The target was Protein NATD1 from Pleocyemata, possibly a single domain of it.

Target sequence: MSRAAAQDMQVVHDEENMEFYIKLGQDKAYLQYDILDPKTKAVDLQHTVVPEVFRGQGIAKVLAKVHMTCFIVLRCDAKL

Starting nanobody, numbered sequentially like the target: EVQLAESGGGLVEPGGSLRLSCAASGRIENYLRMGWGRQAPGKQRELVATILLFGSIKYVDSVKGRFTISRDNAKNTVYLQMNSLKPEDTAVYYCNALSYRRGEPREGSWGQGTQVTVSS

Predicted complex (target, then binder):
């Protein structure tokens, strides 16, 4: 696995854009959420996008990693 | 719209300290981002310190270890403690707030600013 591929499987929580993502070069796979209540920090999952370029990394693997990170950080419920 | 009122700016010698305050009209714990930006003459305004709804605190490299952002939710106030000030820190400092709602401009809302001048 190249150094770029290893970095590409690291999930980033972009709190300002309300998303979790993995980058592969210039592309990203992401899970976006909205904040329903800032007081309780309740969130709602909105969009999951995995660009075709991620087929080599395994689409299910990418999805699982992003959603697992969301569960750990925000206790998000993902609907696939 | 949130109203933001900065205070605490002034003239200080290099190596000195200042504490900036930002009084907000809304409850600060309900914002996705509270922060401080600065604009030096002839430069673009830049965020230098932020505190986010989920608890992350971020600084630009040029102020790490010297500036500390904090908030007091009971007083609805955000602070910037600035230590070891350098002439390059001279700027108008602005409080910043970003709504938790998607679709709002990601720059957020800015206050009127308070001047900080570091000069020997």

All structures and effects on binding reported here were computed, not measured.

## Mutant 1

Carrying histidine in place of Leu32 (CDR1) and phenylalanine in place of Tyr100 (CDR3), the binder was predicted to attach less firmly than the starting design, which remained the incumbent. Position 32 moved from the target's Glu16 and Met18 to its Ile35 and Pro38. Binder Tyr100 had covered that nonpolar pair, whereas Phe100 only grazed target Glu16. The substitutions' effects could not be separated.

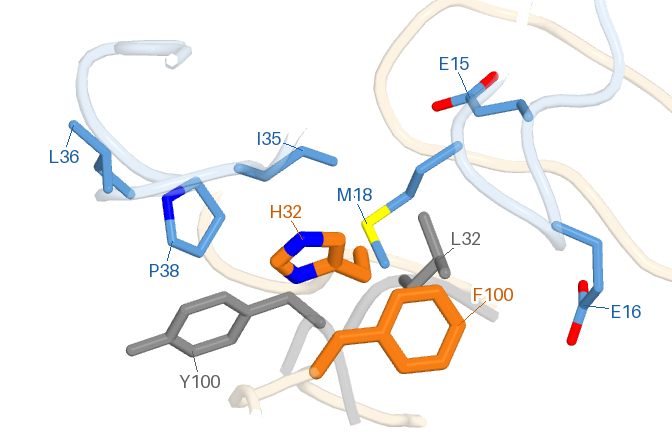
Binder positions 32 and 100 changing to histidine and phenylalanine (old side chains gray, new orange) near target Glu16, Met18, Ile35 and Pro38 (blue). The close-ups each come from a single predicted structure, whose polar contacts are dashed; some don't hold up in repeat predictions, and the text doesn't count them.

## Mutant 2

With tyrosine in place of Leu53 (CDR2) and phenylalanine in place of Tyr100, predicted affinity decreased, and the mutant was dropped. Leu53 had rested against target Ile35, Pro38 and Lys41; tyrosine kept only Pro38, adding a hydrogen bond to its backbone. Phe100 preserved the tyrosine's packing, so the cost may have arisen at position 53.

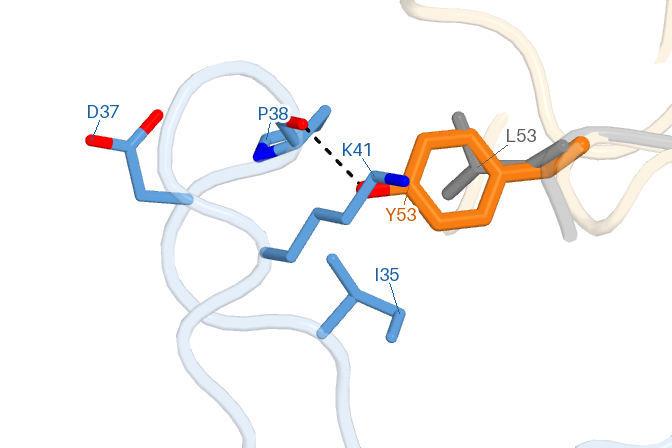
Tyrosine in place of Leu53, with target Ile35, Pro38 and Lys41.

## Mutant 3

Computationally, the binder carrying phenylalanine in place of Leu32 and tyrosine in place of Ser99 (CDR3) bound more favorably than the incumbent and succeeded it. Phe32 lay against target Met18 and Ile35, nonpolar partners suited to a ring, where leucine had met Glu16 and Met18. Ser99 had lacked a stable contact, but the longer tyrosine reached target Pro38 and hydrogen-bonded to Asp37. Either substitution could have supplied the gain.

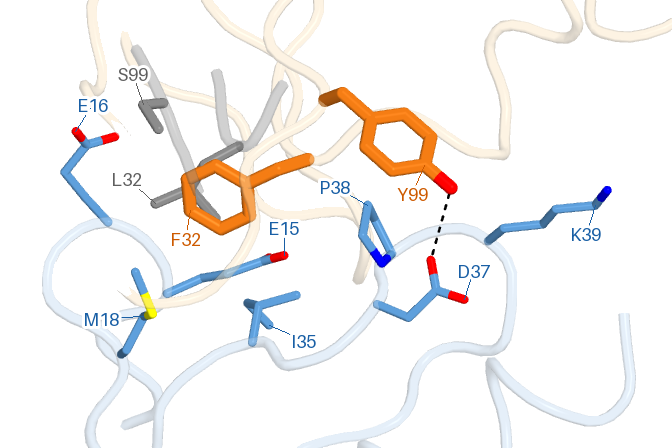
Phenylalanine and tyrosine in place of Leu32 and Ser99, with target Met18, Ile35, Asp37 and Pro38.

## Mutant 4

Given histidine in place of Asn30 (CDR1) and arginine in place of Tyr100, the binder was expected to attach about as firmly, so the incumbent stayed. His30 retained the contact with target Lys39. Arg100 still touched target Met18, lost Ile35, and turned a hydrogen bond with Asp34 into a salt bridge. Charge pairing may have offset the lost packing.

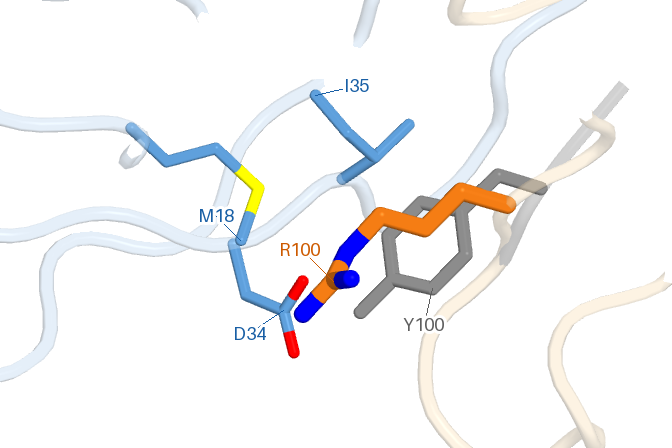
Arginine in place of Tyr100, with target Met18, Asp34 and Ile35.

## Mutant 5

As a result of glycine in place of both Phe54 and Ser56 (CDR2), predicted affinity fell sharply, and the mutant was discarded. No reliable binding pose emerged. Phe54 had contacted target His13, Glu15, Lys41 and Leu74, while Ser56 had hydrogen-bonded to Glu15. Removing both side chains probably stripped away an anchor and loosened the loop.

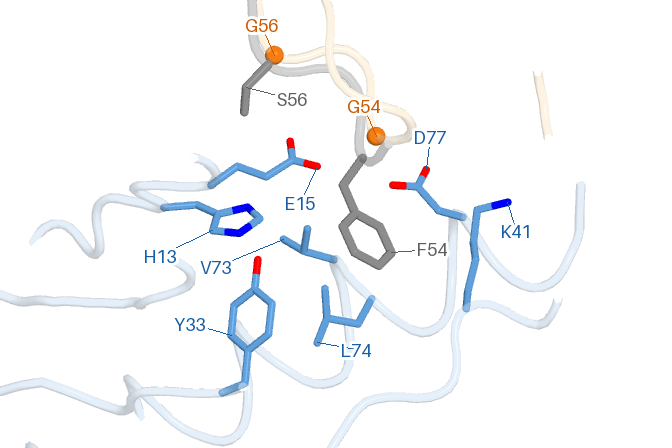
Glycine in place of Phe54 and Ser56, laid onto the incumbent's pose, with target His13, Glu15, Lys41 and Leu74.

## Mutant 6

In the model, the binder carrying isoleucine in place of both Tyr99 and Arg102 (CDR3) compared unfavorably with the incumbent and was set aside. Ile99 kept neither of the tyrosine's partners, target Asp37 and Pro38. Arg102 had formed a salt bridge with target Asp44 and a backbone hydrogen bond with Ile35; Ile102 merely brushed Asp34 and Ile35. Short nonpolar side chains seemed poorly matched to this acidic surface.

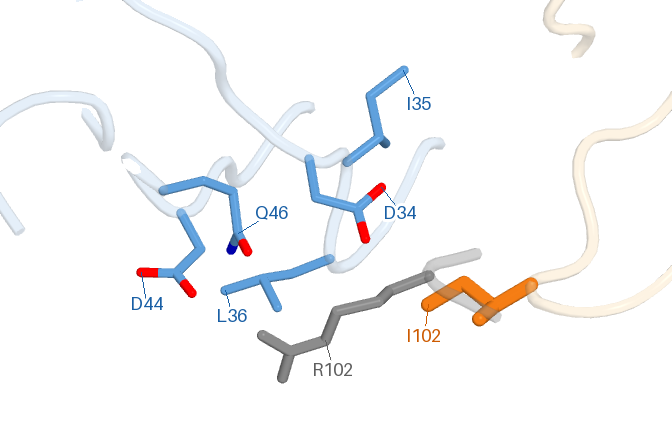
Isoleucine in place of Arg102, with target Asp34, Ile35 and Asp44.

## Mutant 7

Carrying glycine in place of Leu52 (CDR2), the binder was predicted to hold the target less firmly, leaving the incumbent unchanged. Leucine had lain against target Glu15 and Glu16, whereas glycine scarcely reached Glu15. Glutamates have nonpolar stems as well as charged tips, and leaving those uncovered plausibly explained the loss.

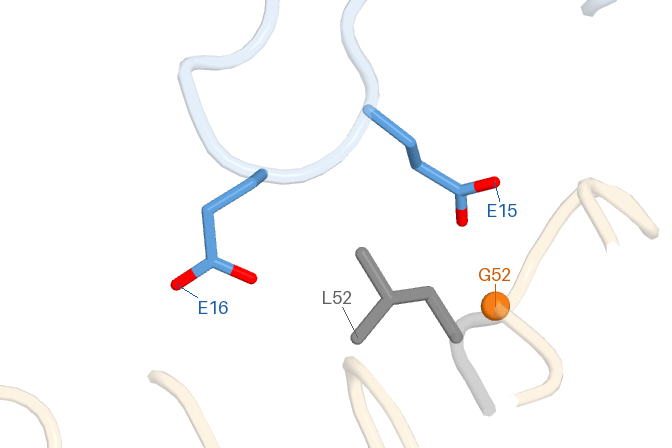
Glycine in place of Leu52, with target Glu15 and Glu16.

## Mutant 8

With asparagine in place of Phe32 and phenylalanine in place of Tyr100, computed affinity held, and neither substitution was kept. Asn32 touched target Ile35 and Pro38 instead of Met18 and Ile35. Phe100 retained target Met18 but lost Ile35 and, lacking a hydroxyl, the bond to Asp34. A new backbone hydrogen bond between binder Glu29 and target Lys39 may have compensated.

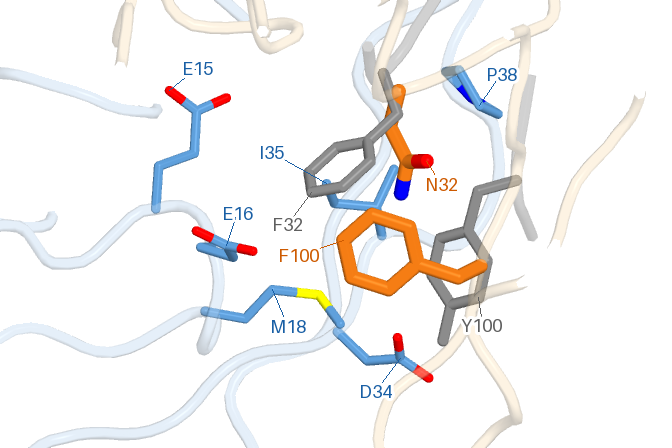
Asparagine and phenylalanine in place of Phe32 and Tyr100, with target Met18, Asp34, Ile35 and Pro38.

## Mutant 9

Computationally, the binder carrying serine in place of Asn30 and glycine in place of Leu52 bound far less favorably than the incumbent and was dropped. Gly52 again left the target's glutamates largely uncovered. Ser30 gave up target Lys39 and only skimmed Pro38. Since Gly52 alone had cost less, the shorter side chain at position 30 apparently deepened the loss.

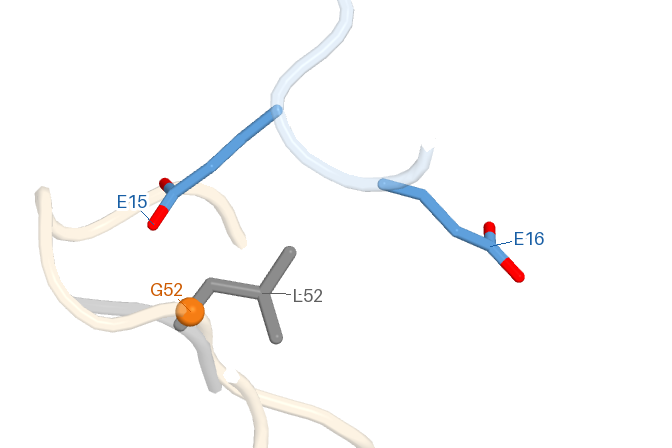
Glycine in place of Leu52, beside target Glu15 and Glu16.

## Mutant 10

With lysine in place of Arg106 (CDR3), the binder was expected to attach with similar firmness, and the incumbent stood. Lysine reproduced the arginine's hydrogen bond to the backbone of target Glu16, suggesting that either long, positively charged donor could serve.

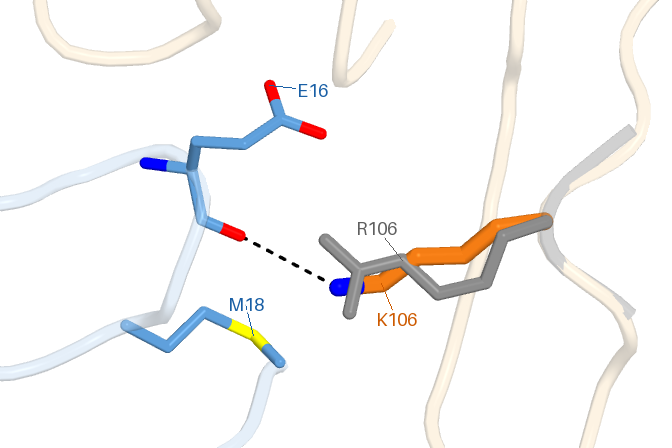
Lysine in place of Arg106, with target Glu16 and Met18.

## Mutant 11

As a result of asparagine in place of Leu52 and tyrosine in place of Arg106, predicted affinity dropped steeply, and neither was retained. The mutant could not be placed on the target with confidence. Both original residues had engaged target Glu16, so losing nonpolar cover and a positive charge together may have undermined that site.

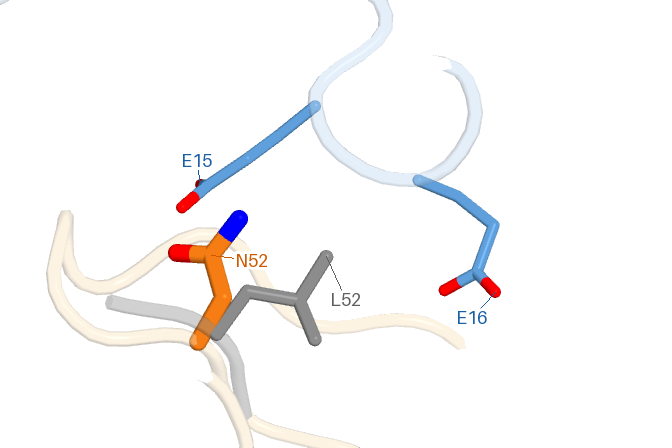
Asparagine in place of Leu52, laid onto the incumbent's pose, with target Glu15 and Glu16.

## Mutant 12

In the model, the binder carrying phenylalanine in place of Leu52 compared favorably with the incumbent and replaced it. Phe52 met the same target residues, Glu15 and Glu16, and binder Phe32 now joined it against both. Broader cover of the glutamate stems probably outweighed several lost CDR3 contacts, consistent with the decline seen with glycine.

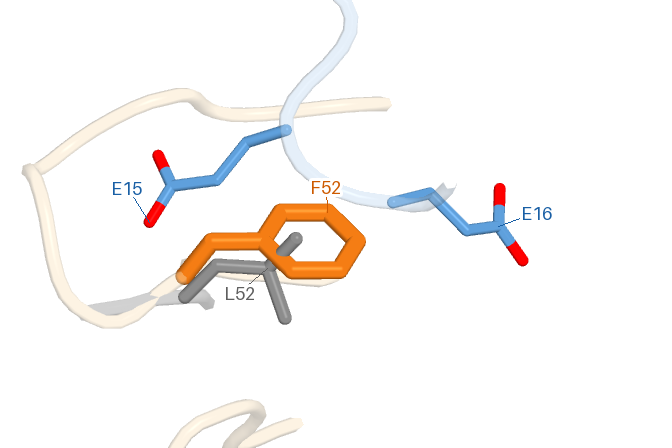
Phenylalanine in place of Leu52, with target Glu15 and Glu16.

## Mutant 13

Carrying tyrosine in place of Phe32, the binder was predicted to attach about as firmly, so phenylalanine stayed. The ring remained against target Met18 and Ile35, while hydrogen bonds to the backbone of Glu15 and Glu16 replaced packing on those residues. The exchange appeared roughly even.

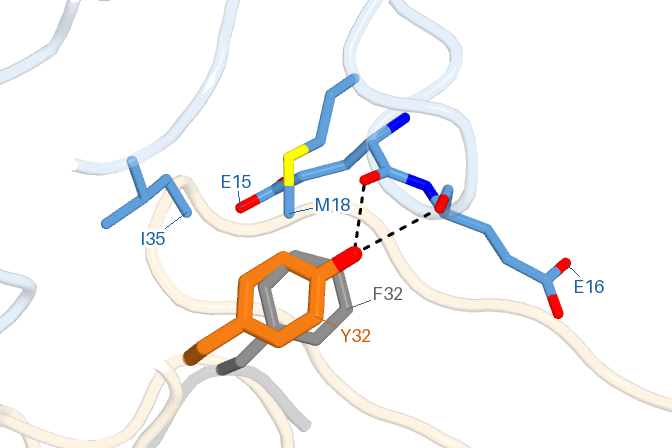
Tyrosine in place of Phe32, with target Glu15, Glu16, Met18 and Ile35.

## Mutant 14

With tryptophan in place of Leu53 and threonine in place of Phe54, computed affinity decreased greatly, and the mutant was rejected. Trp53 kept the leucine's packing and added target Val43. Thr54 made only a backbone hydrogen bond to target Lys41, whereas phenylalanine had spanned Glu15, Ile35, Lys41, Val43 and Leu74. The pose shifted, suggesting that bulk at position 53 could not stand in for the neighboring ring.

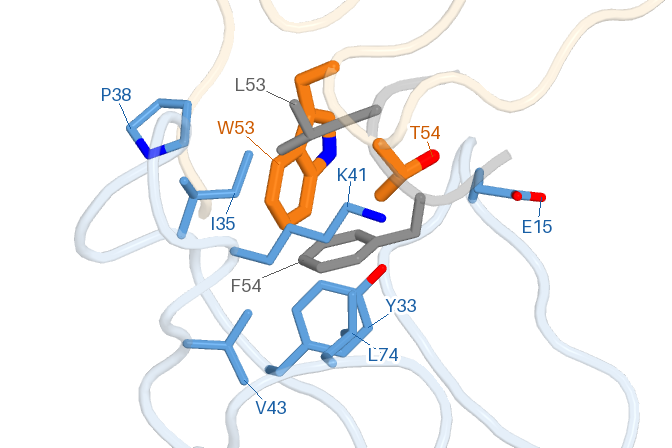
Tryptophan and threonine in place of Leu53 and Phe54, with target Glu15, Ile35, Lys41, Val43 and Leu74.

## Mutant 15

Computationally, the binder carrying aspartate in place of Glu29 (CDR1) and tryptophan in place of Phe54 bound more favorably and became the incumbent. Position 29 stayed peripheral. Trp54 kept the phenylalanine's partners and extended to target His13, Tyr33 and the helical Asp77, with which it formed a hydrogen bond. The larger ring and its NH donor were the likelier source of the gain, although tryptophan was not tested alone.

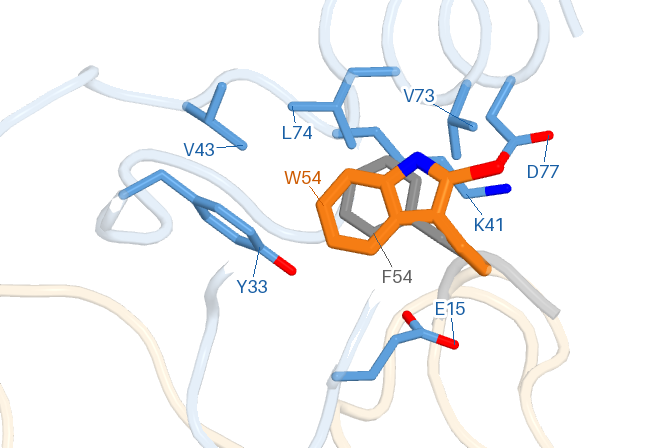
Tryptophan in place of Phe54, with target Tyr33, Val43, Leu74 and Asp77.

## Mutant 16

Given glutamine in place of Leu53, the binder was expected to attach far less firmly, and leucine was retained. No dependable pose was obtained. Leucine had rested on target Pro38 and Lys41, and a polar amide probably suited the proline ring and lysine stem poorly.

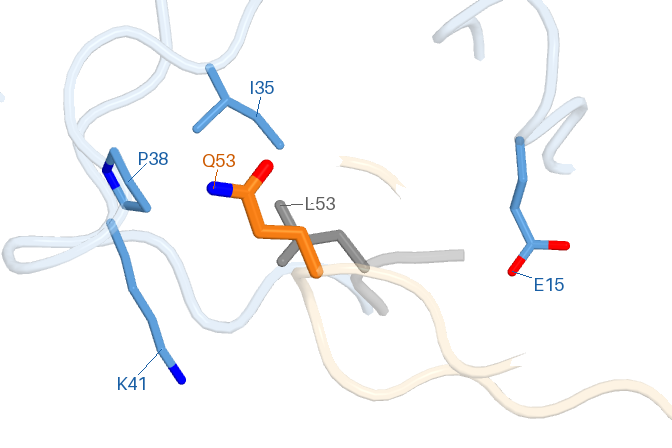
Glutamine in place of Leu53, with target Ile35, Pro38 and Lys41.

## Mutant 17

With alanine in place of Arg101 (CDR3), predicted affinity held, and the incumbent stayed. Alanine still touched target Pro38 but lost the salt bridge to Asp37 and the hydrogen bond to the Leu36 backbone. Those bonds may have contributed little, or a regained salt bridge between binder Arg102 and target Asp34 may have offset them.

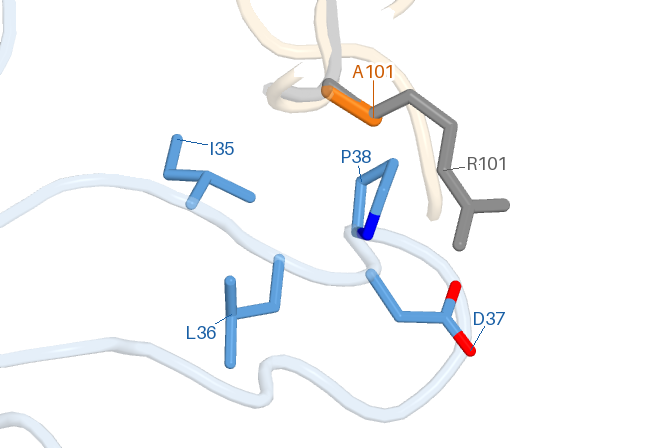
Alanine in place of Arg101, with target Leu36, Asp37 and Pro38.

## Mutant 18

In the model, the binder carrying isoleucine in place of Leu53 and proline in place of Gly55 (CDR2) compared unfavorably with the incumbent and was not kept. Ile53 preserved the packing on target Pro38 and Lys41. Proline, which has no backbone NH, lost the glycine's hydrogen bond to target Glu15, and the backbone bonds from binder Trp54 and Ser56 vanished too. Proline was therefore the more probable cause.

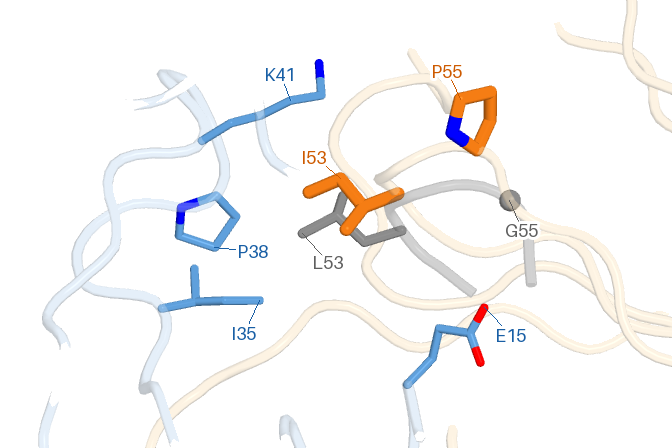
Isoleucine and proline in place of Leu53 and Gly55, with target Glu15, Pro38 and Lys41.

## Mutant 19

Carrying histidine in place of Phe32 and asparagine in place of Ser56, the binder was predicted to attach much less firmly, and the incumbent remained. His32 kept target Met18 and Ile35 but traded packing on Glu15 and Glu16 for a hydrogen bond to the Glu15 backbone. Asn56 preserved the serine's contacts and added a bond to target His13. Binder Arg101 lost its polar contacts, but these changes did not readily explain so large a decline.

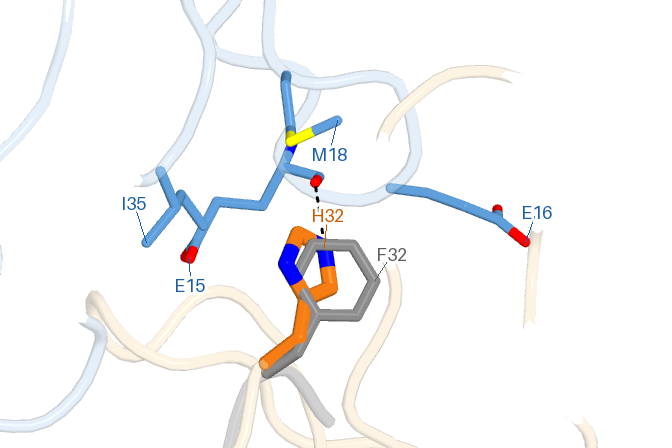
Histidine in place of Phe32, with target Glu15, Glu16, Met18 and Ile35.

## Final design and target preferences

Mutant 15 was the best design overall, with a confidently modelled interface and far stronger predicted binding than the start. It had accumulated Asp29, Phe32, Phe52, Trp54 and Tyr99.

Final sequence: EVQLAESGGGLVEPGGSLRLSCAASGRIDNYFRMGWGRQAPGKQRELVATIFLWGSIKYVDSVKGRFTISRDNAKNTVYLQMNSLKPEDTAVYYCNALYYRRGEPREGSWGQGTQVTVSS

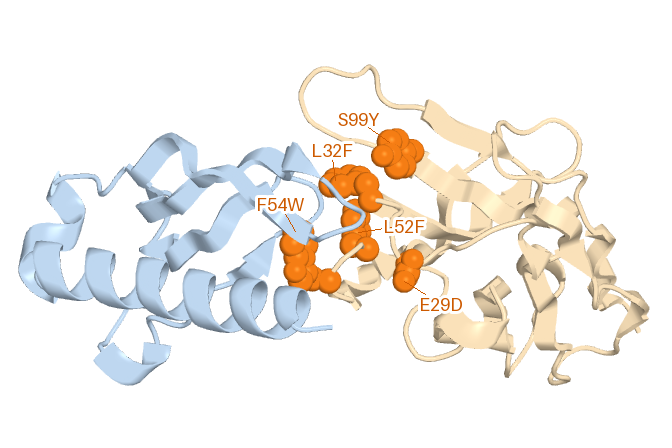
The final complex, with the target pale blue, the binder pale orange and side chains differing from the start as orange spheres.

The predictions favored an interface centered on CDR2: phenylalanine at binder position 52 over target Glu15 and Glu16, leucine at 53 against Pro38 and Lys41, and a large aromatic at 54, preferably tryptophan reaching Asp77. Gly55 and Ser56 completed the hydrogen bonding around target Glu15.

Around this core, they favored phenylalanine or tyrosine at binder position 32 against target Met18 and Ile35, although asparagine was tolerated in one pairing. Tyr99 on target Pro38 and Arg102 near Asp44 were also preferred, on evidence from paired substitutions only. Binder positions 100, 101 and 106 allowed some variation.

The predictions argued against small side chains at binder positions 52 and 54, glutamine at 53 and serine at 30, and less certainly against proline at 55 and histidine at 32. Although this target surface was acidic, the modelled gains came with added aromatic packing, while extra hydrogen bonds or salt bridges did not reliably help.